The site considered here on archaeal large ribosomal subunit protein uL5 posed a mixed chemical problem: much of it lay in loops, where hydrophobic side chains sat among acidic groups and exposed polar backbone.

Target sequence: MASMKEIQVEKVTLNIGTGKPGPELEKALKLLEQITGVKPVETKTQKRIPSWSLRPGLSIGAKVTLRGEKAVEVLKRLLDAVEYYIPSKKFDNEGNFSFGIKEYIDIPGMKYNMDIGIMGLEVAVTLKRPGFRIKRRMIKTKKIPRRHRISKEEAIKFMQENFNVKTEQEGEE

Starting 72-residue minibinder: DRLKNLINNIKQAYRYIKKGDFSKKQRRNLKKLLKRLKRKLKRMQKKGIYKKIVKILLKIVEILQKMLKEMQ

Co-folded model of the target and the binder:
């Protein structure tokens, strides 16, 4: 029974898909920076563009990835925006989950910005289980990354206990 | 919490409307914002949450909607 209680938030990714460059992409970048305080990056279609007759390097969205304590802080705000409700179906079998926020104004600390208008975003959360790579042998570089799989049930339990998430099946979807 | 967010965004809408310097697209977005804030307040009212302040905020949002309409 390894000490698996230490499930942690590996990263939180905020993504806004615009499907094309232009003013909406600029607004998405501005919004993500306002939410997180971190410069977002453009999401580009590189290897898939030729197969869909799309131009290489075309920006189709904006994303920002957060790690560490910043990720946890922002995640709590994002969860508040959905009233801490994440249906169990949003969790996958690898311990990750996602949810959408329809209106960024629902996020605590966000004020309506007339230059951005009305916009939503998608949130993807990656959980991890730290292993034994801590200083036990300084670095065992041959040790495989400690990405122990996290079951759906474990991810749900972790979020219920540590973030007060509700996944009530009685609630309507 | 959710009520605090609503109050802050109502204040922001007021600030923009009072300033009065916005494009046609921005005006449309302000209309959408006020409609959304009103809808959320009505849901809170239906649930009986924060009864008194929600009633006041609804009146404020309705006043802001009228102000915005007259600026068209």

All structures and binding effects described here came from calculation, not experiment.

Initially, binder Asn9, Gln12 and Tyr16 in helix 1 hydrogen-bonded to the target backbone between Met110 and Met114, while helix 2 supplied packing and salt bridges. Each mutant of the binder was compared with the reference, the best design up to that point.

Aspartate in place of Asn5, with glutamate in place of Asn9, was predicted to be strongly deleterious. Asn5 had only grazed the target, whereas Asn9 had rested against target Ile105 and hydrogen-bonded to the backbone of Met110 and Tyr112. The mutant had no reliable pose. Carboxylates cannot donate hydrogen bonds as amides do, a possible cause, although the changes were not separated.

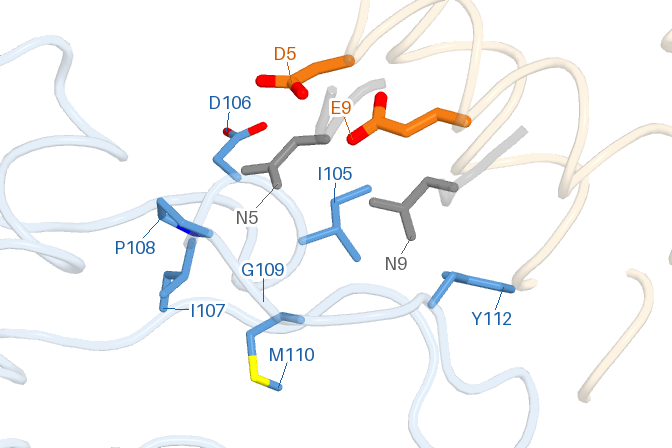
Aspartate in place of Asn5 and glutamate in place of Asn9 (old side chains gray, new orange), with target Ile105 to Met110 and Tyr112 (blue). Only one of the repeated predictions is pictured each time, with dashes for its possible hydrogen bonds; the text follows the consensus of the predictions, so the two can differ.

Tyrosine in place of Phe22, with serine in place of Leu33, was computed to be highly unfavorable. Phe22, in the binder's loop, had contacted target Met114, and Leu33 in helix 2 had covered target Ile105 and Tyr112. No dependable complex emerged, perhaps because small, polar serine could not shield that hydrophobic surface.

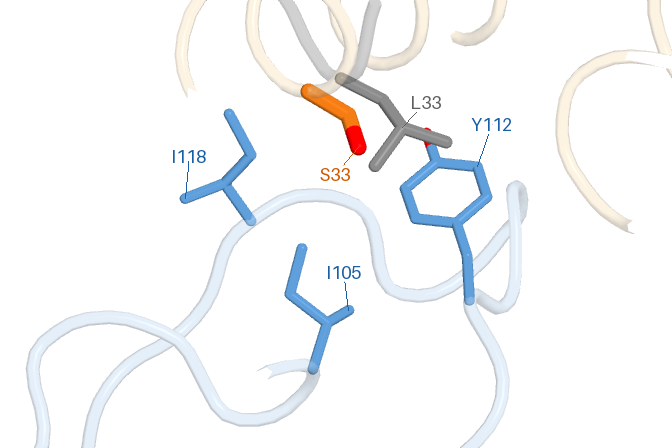
Serine in place of Leu33, with target Ile105, Tyr112 and Ile118.

Histidine in place of Arg36 was predicted to strengthen binding greatly, and this mutant became the reference. From helix 2, arginine had leaned on target Glu103. Histidine kept that contact, reached Ile105 and Asp106, and hydrogen-bonded to Asp106. A compact polar ring apparently suited this partly acidic, partly hydrophobic patch better than a long cation.

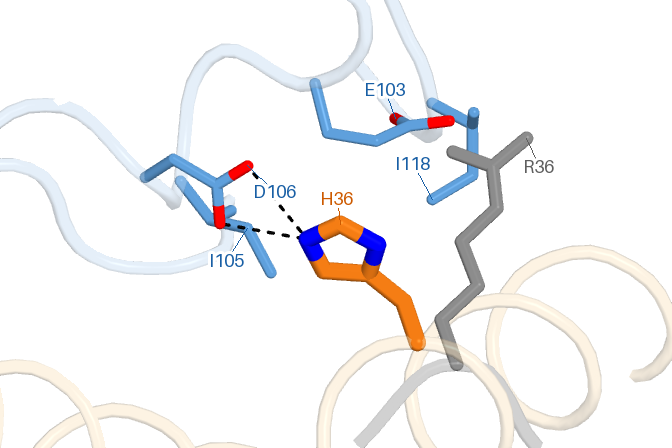
Histidine in place of Arg36, with target Glu103, Ile105, Asp106 and Ile118.

A mutant with leucine in place of Lys40 and arginine in place of Lys47 was predicted to bind worse. In helix 2, Lys40 had formed salt bridges with target Glu83 and Asp106, but leucine merely brushed Asp106. Arg47 preserved the bridge to Glu83, making the lost charge at position 40 the likelier cause.

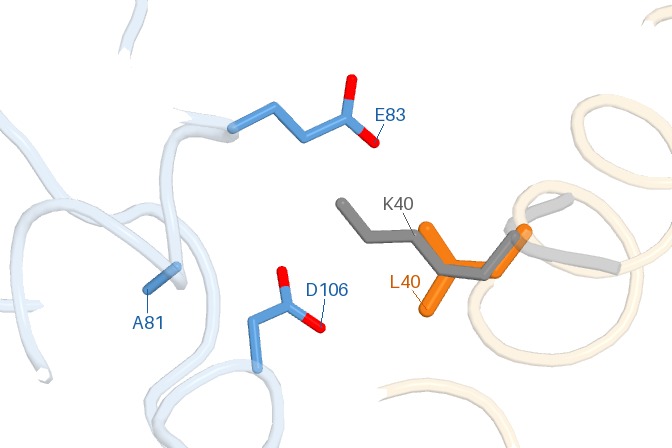
Leucine in place of Lys40, with target Ala81, Glu83 and Asp106.

Methionine in place of Phe22, with glutamine in place of Leu37, was strongly disfavored by the calculation. Position 22 still lay against target Met114, and position 37 in helix 2 still skimmed target Ile105. Binder Arg2 stopped packing against target Glu83, but the contacts did not readily explain so large a penalty.

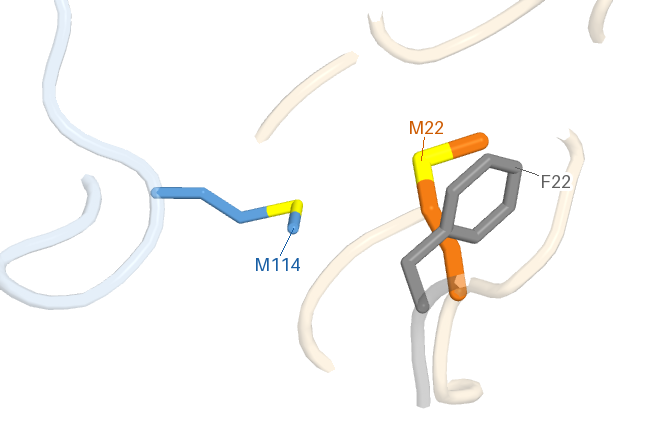
Methionine in place of Phe22, with target Met114.

Tyrosine in place of Phe22, with phenylalanine in place of Leu30, was predicted to be beneficial, and both changes were retained. Leu30 in helix 2 had contacted target Tyr112; phenylalanine spanned Tyr112 and Met114, while binder Tyr22 largely withdrew from Met114. Broader hydrophobic coverage by Phe30 plausibly helped, although neither change was tested alone.

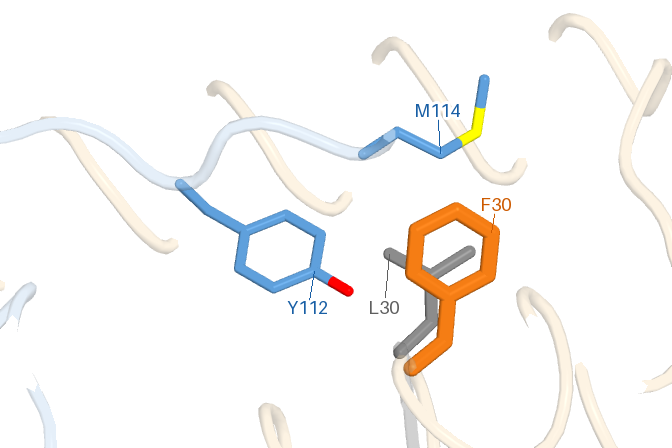
Phenylalanine in place of Leu30, with target Tyr112 and Met114.

Isoleucine in place of Gln26, with proline in place of Arg43, was predicted to weaken binding. Isoleucine maintained the contact with target Met114, but the salt bridges from binder Arg43 and Lys47 to target Glu83 disappeared. Proline, which lacks a backbone amide hydrogen, may also have distorted helix 2.

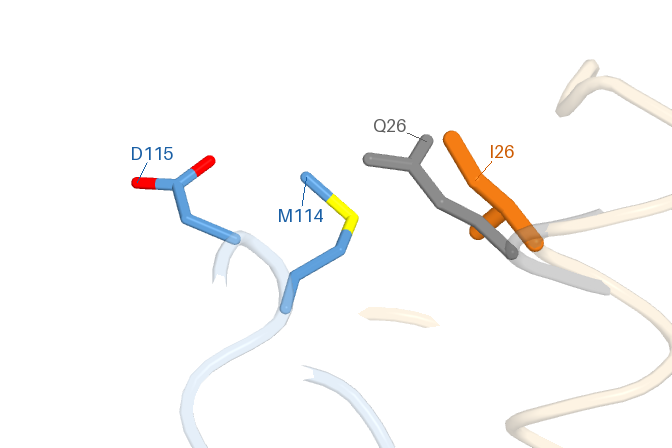
Isoleucine in place of Gln26, with target Met114 and Asp115.

Phenylalanine in place of Lys32 was predicted to be neutral and was not retained. The ring kept this helix 2 position against target Ile118 and also reached Glu103, without evident benefit.

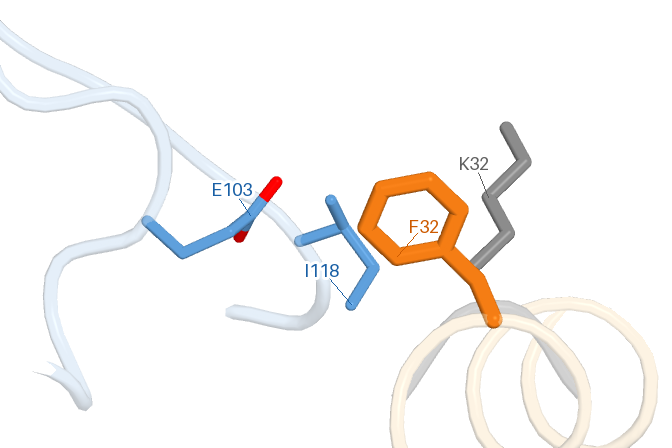
Phenylalanine in place of Lys32, with target Glu103 and Ile118.

Arginine in place of Lys32 left predicted binding essentially unchanged, so lysine stayed. Arginine also lay against target Ile118, suggesting that this contact accepted long aliphatic segments and aromatic rings alike.

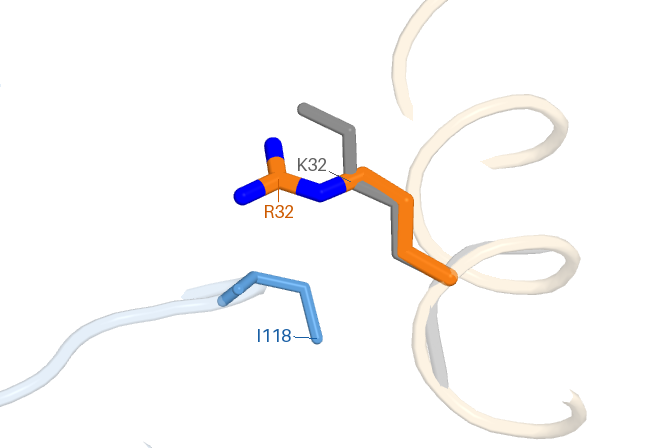
Arginine in place of Lys32, with target Ile118.

Arginine in place of Tyr16, with aspartate in place of His36, was computed to be very unfavorable. Tyr16 had covered target Tyr112 and Met114, and His36 had engaged Glu103, Ile105 and Asp106; the mutant could not be placed with confidence. Repulsion between aspartate and the target's acids, or a new charge beside hydrophobic groups, could have contributed.

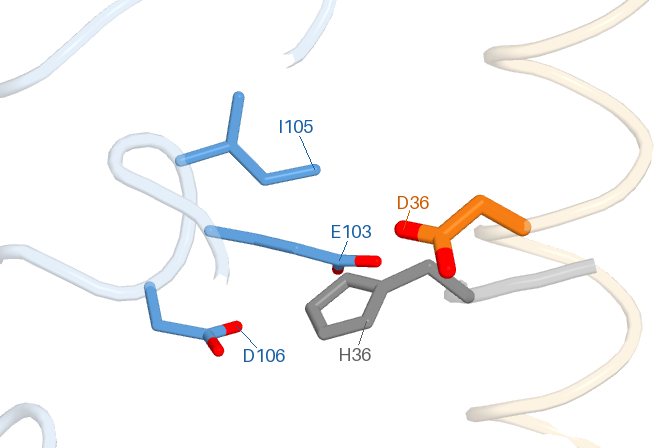
Aspartate in place of His36, with target Glu103, Ile105 and Asp106.

With tyrosine in place of Asn9 and isoleucine in place of Gln26, the design was predicted to bind far worse. Tyr9 hydrogen-bonded to the backbone of target Ile105 and Met110, but not Tyr112, while Ile26 stayed on Met114. Binder Asn5 and Tyr16 lost their hydrogen bonds to the target backbone, although Asn29 gained others. The bulky ring may have displaced helix 1.

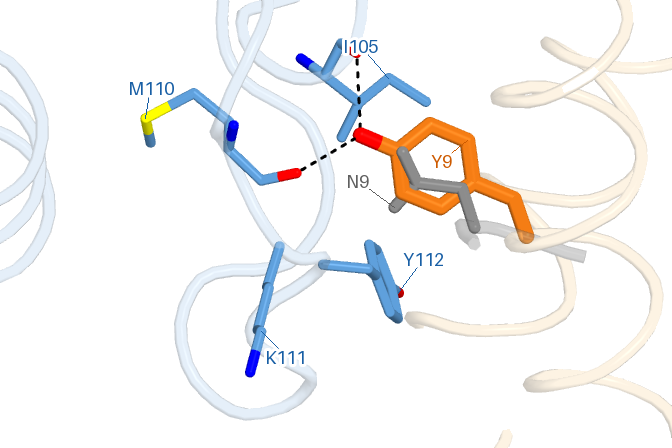
Tyrosine in place of Asn9, with target Ile105, Met110, Lys111 and Tyr112.

Leucine in place of Tyr16, with glycine in place of Asn29, was predicted to be neutral, leaving the reference unchanged. Leucine still contacted target Met114 but gave up the hydrogen bond to its backbone and the packing against Tyr112. In helix 2, position 29 exchanged contact with target Ile118 for a backbone hydrogen bond to Tyr112, and binder Gln26 gained a hydrogen bond to target Asp115. Gains and losses possibly cancelled.

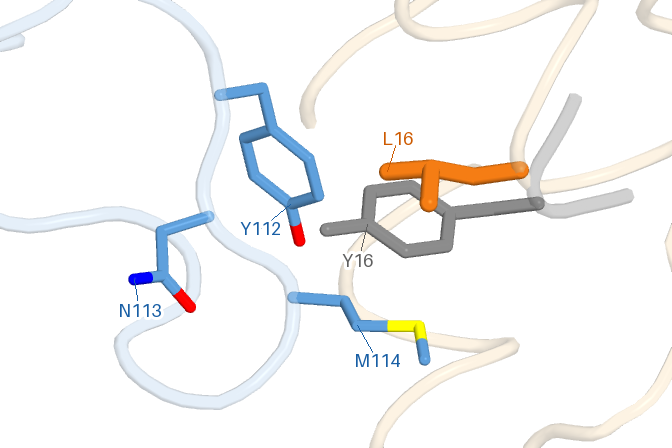
Leucine in place of Tyr16, with target Tyr112, Asn113 and Met114.

Aspartate in place of Asn9 was predicted to be severely deleterious. Despite its similar size, aspartate made only marginal contact, losing the hydrogen bonds to the backbone of target Met110 and Tyr112. Binder Asn5 and Tyr16 also lost their bonds to the target backbone. This isolated change suggested that the neutral amide, able both to donate and to accept hydrogen bonds, anchored helix 1.

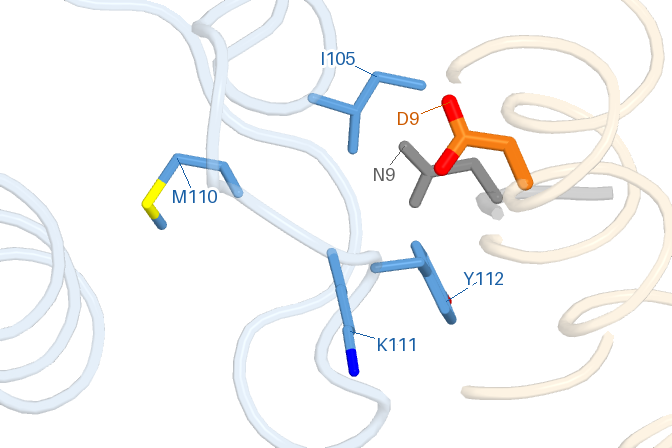
Aspartate in place of Asn9, with target Ile105, Met110, Lys111 and Tyr112.

Tyrosine in place of Asn9, with phenylalanine in place of Tyr16, was heavily disfavored by the calculation. Both original residues had hydrogen-bonded to the target loop, and the mutant yielded no credible binding mode. Replacing the small amide was a plausible cause, although removal of the Tyr16 hydroxyl could have contributed.

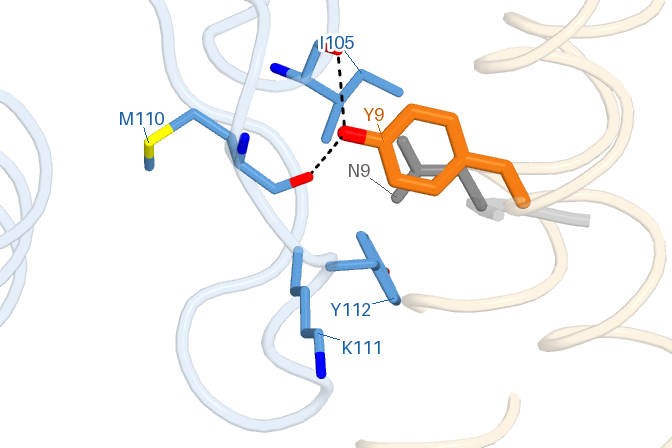
Tyrosine in place of Asn9, with target Ile105, Met110, Lys111 and Tyr112.

Glutamate in place of Asn8, with leucine in place of Tyr16, was computed to be favorable, and both changes entered the reference. Asn8 in helix 1 had lacked a persistent contact, whereas glutamate lightly touched target Lys111. Leucine lay against target Tyr112 and Met114 without the former hydrogen bond. Charge attraction and preserved packing may have helped, but their contributions were not resolved.

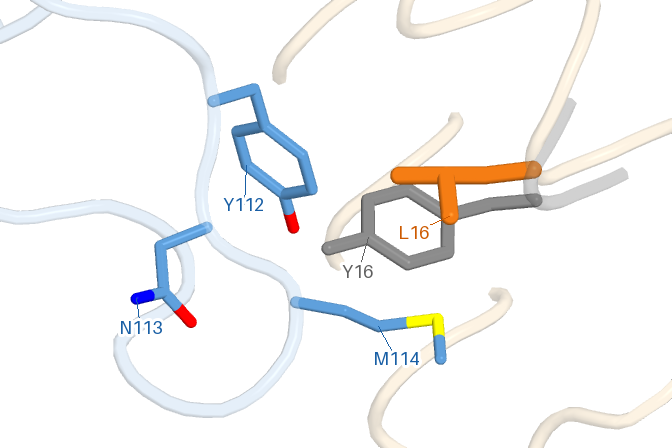
Leucine in place of Tyr16, with target Tyr112, Asn113 and Met114.

Isoleucine in place of Gln12, with glutamate in place of Arg15, was predicted to be neutral and was not adopted. Position 12 traded its packing and hydrogen bond at target Tyr112 for contact with Lys111, while position 15, also in helix 1, remained without a stable partner. A new salt bridge from binder Glu8 to target Lys111 may have compensated.

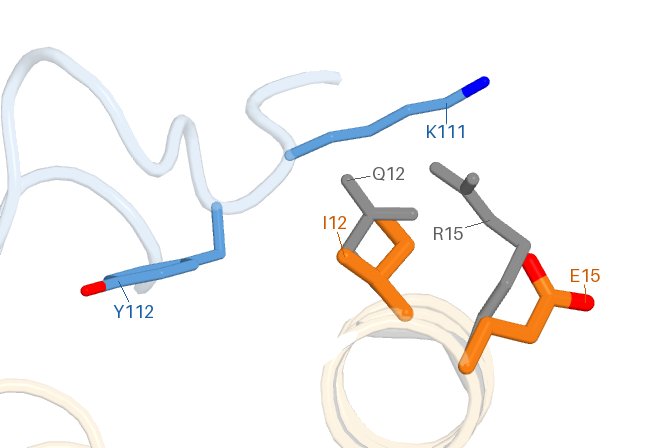
Isoleucine in place of Gln12 and glutamate in place of Arg15, with target Lys111 and Tyr112.

The best design carried Glu8, Leu16, Tyr22, Phe30 and His36. It had a confidently modelled interface and was predicted to bind far better than the starting design.

Final sequence: DRLKNLIENIKQAYRLIKKGDYSKKQRRNFKKLLKHLKRKLKRMQKKGIYKKIVKILLKIVEILQKMLKEMQ

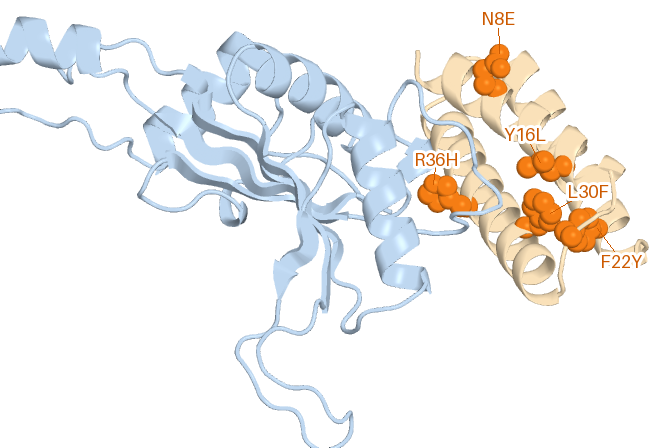
The final complex, with the target pale blue, the binder pale orange and side chains differing from the start as orange spheres.

Overall, the predictions favored neutral amides facing the target backbone, above all binder Asn9, supported by Asn5 and the more replaceable Gln12. They favored hydrophobic side chains at binder positions 16, 30, 33 and 37 over target Ile105, Tyr112 and Met114, although this evidence came from paired changes. Histidine was preferred at binder position 36, beside target Glu103 and Asp106, and cations at positions 40, 43 and 47 complemented target Glu83. Binder position 32 tolerated each large side chain tried. The calculations argued against acidic or bulky residues at position 9 and, less directly, against an acid at 36, polar residues at 33 or 37, loss of charge at 40, and proline within helix 2.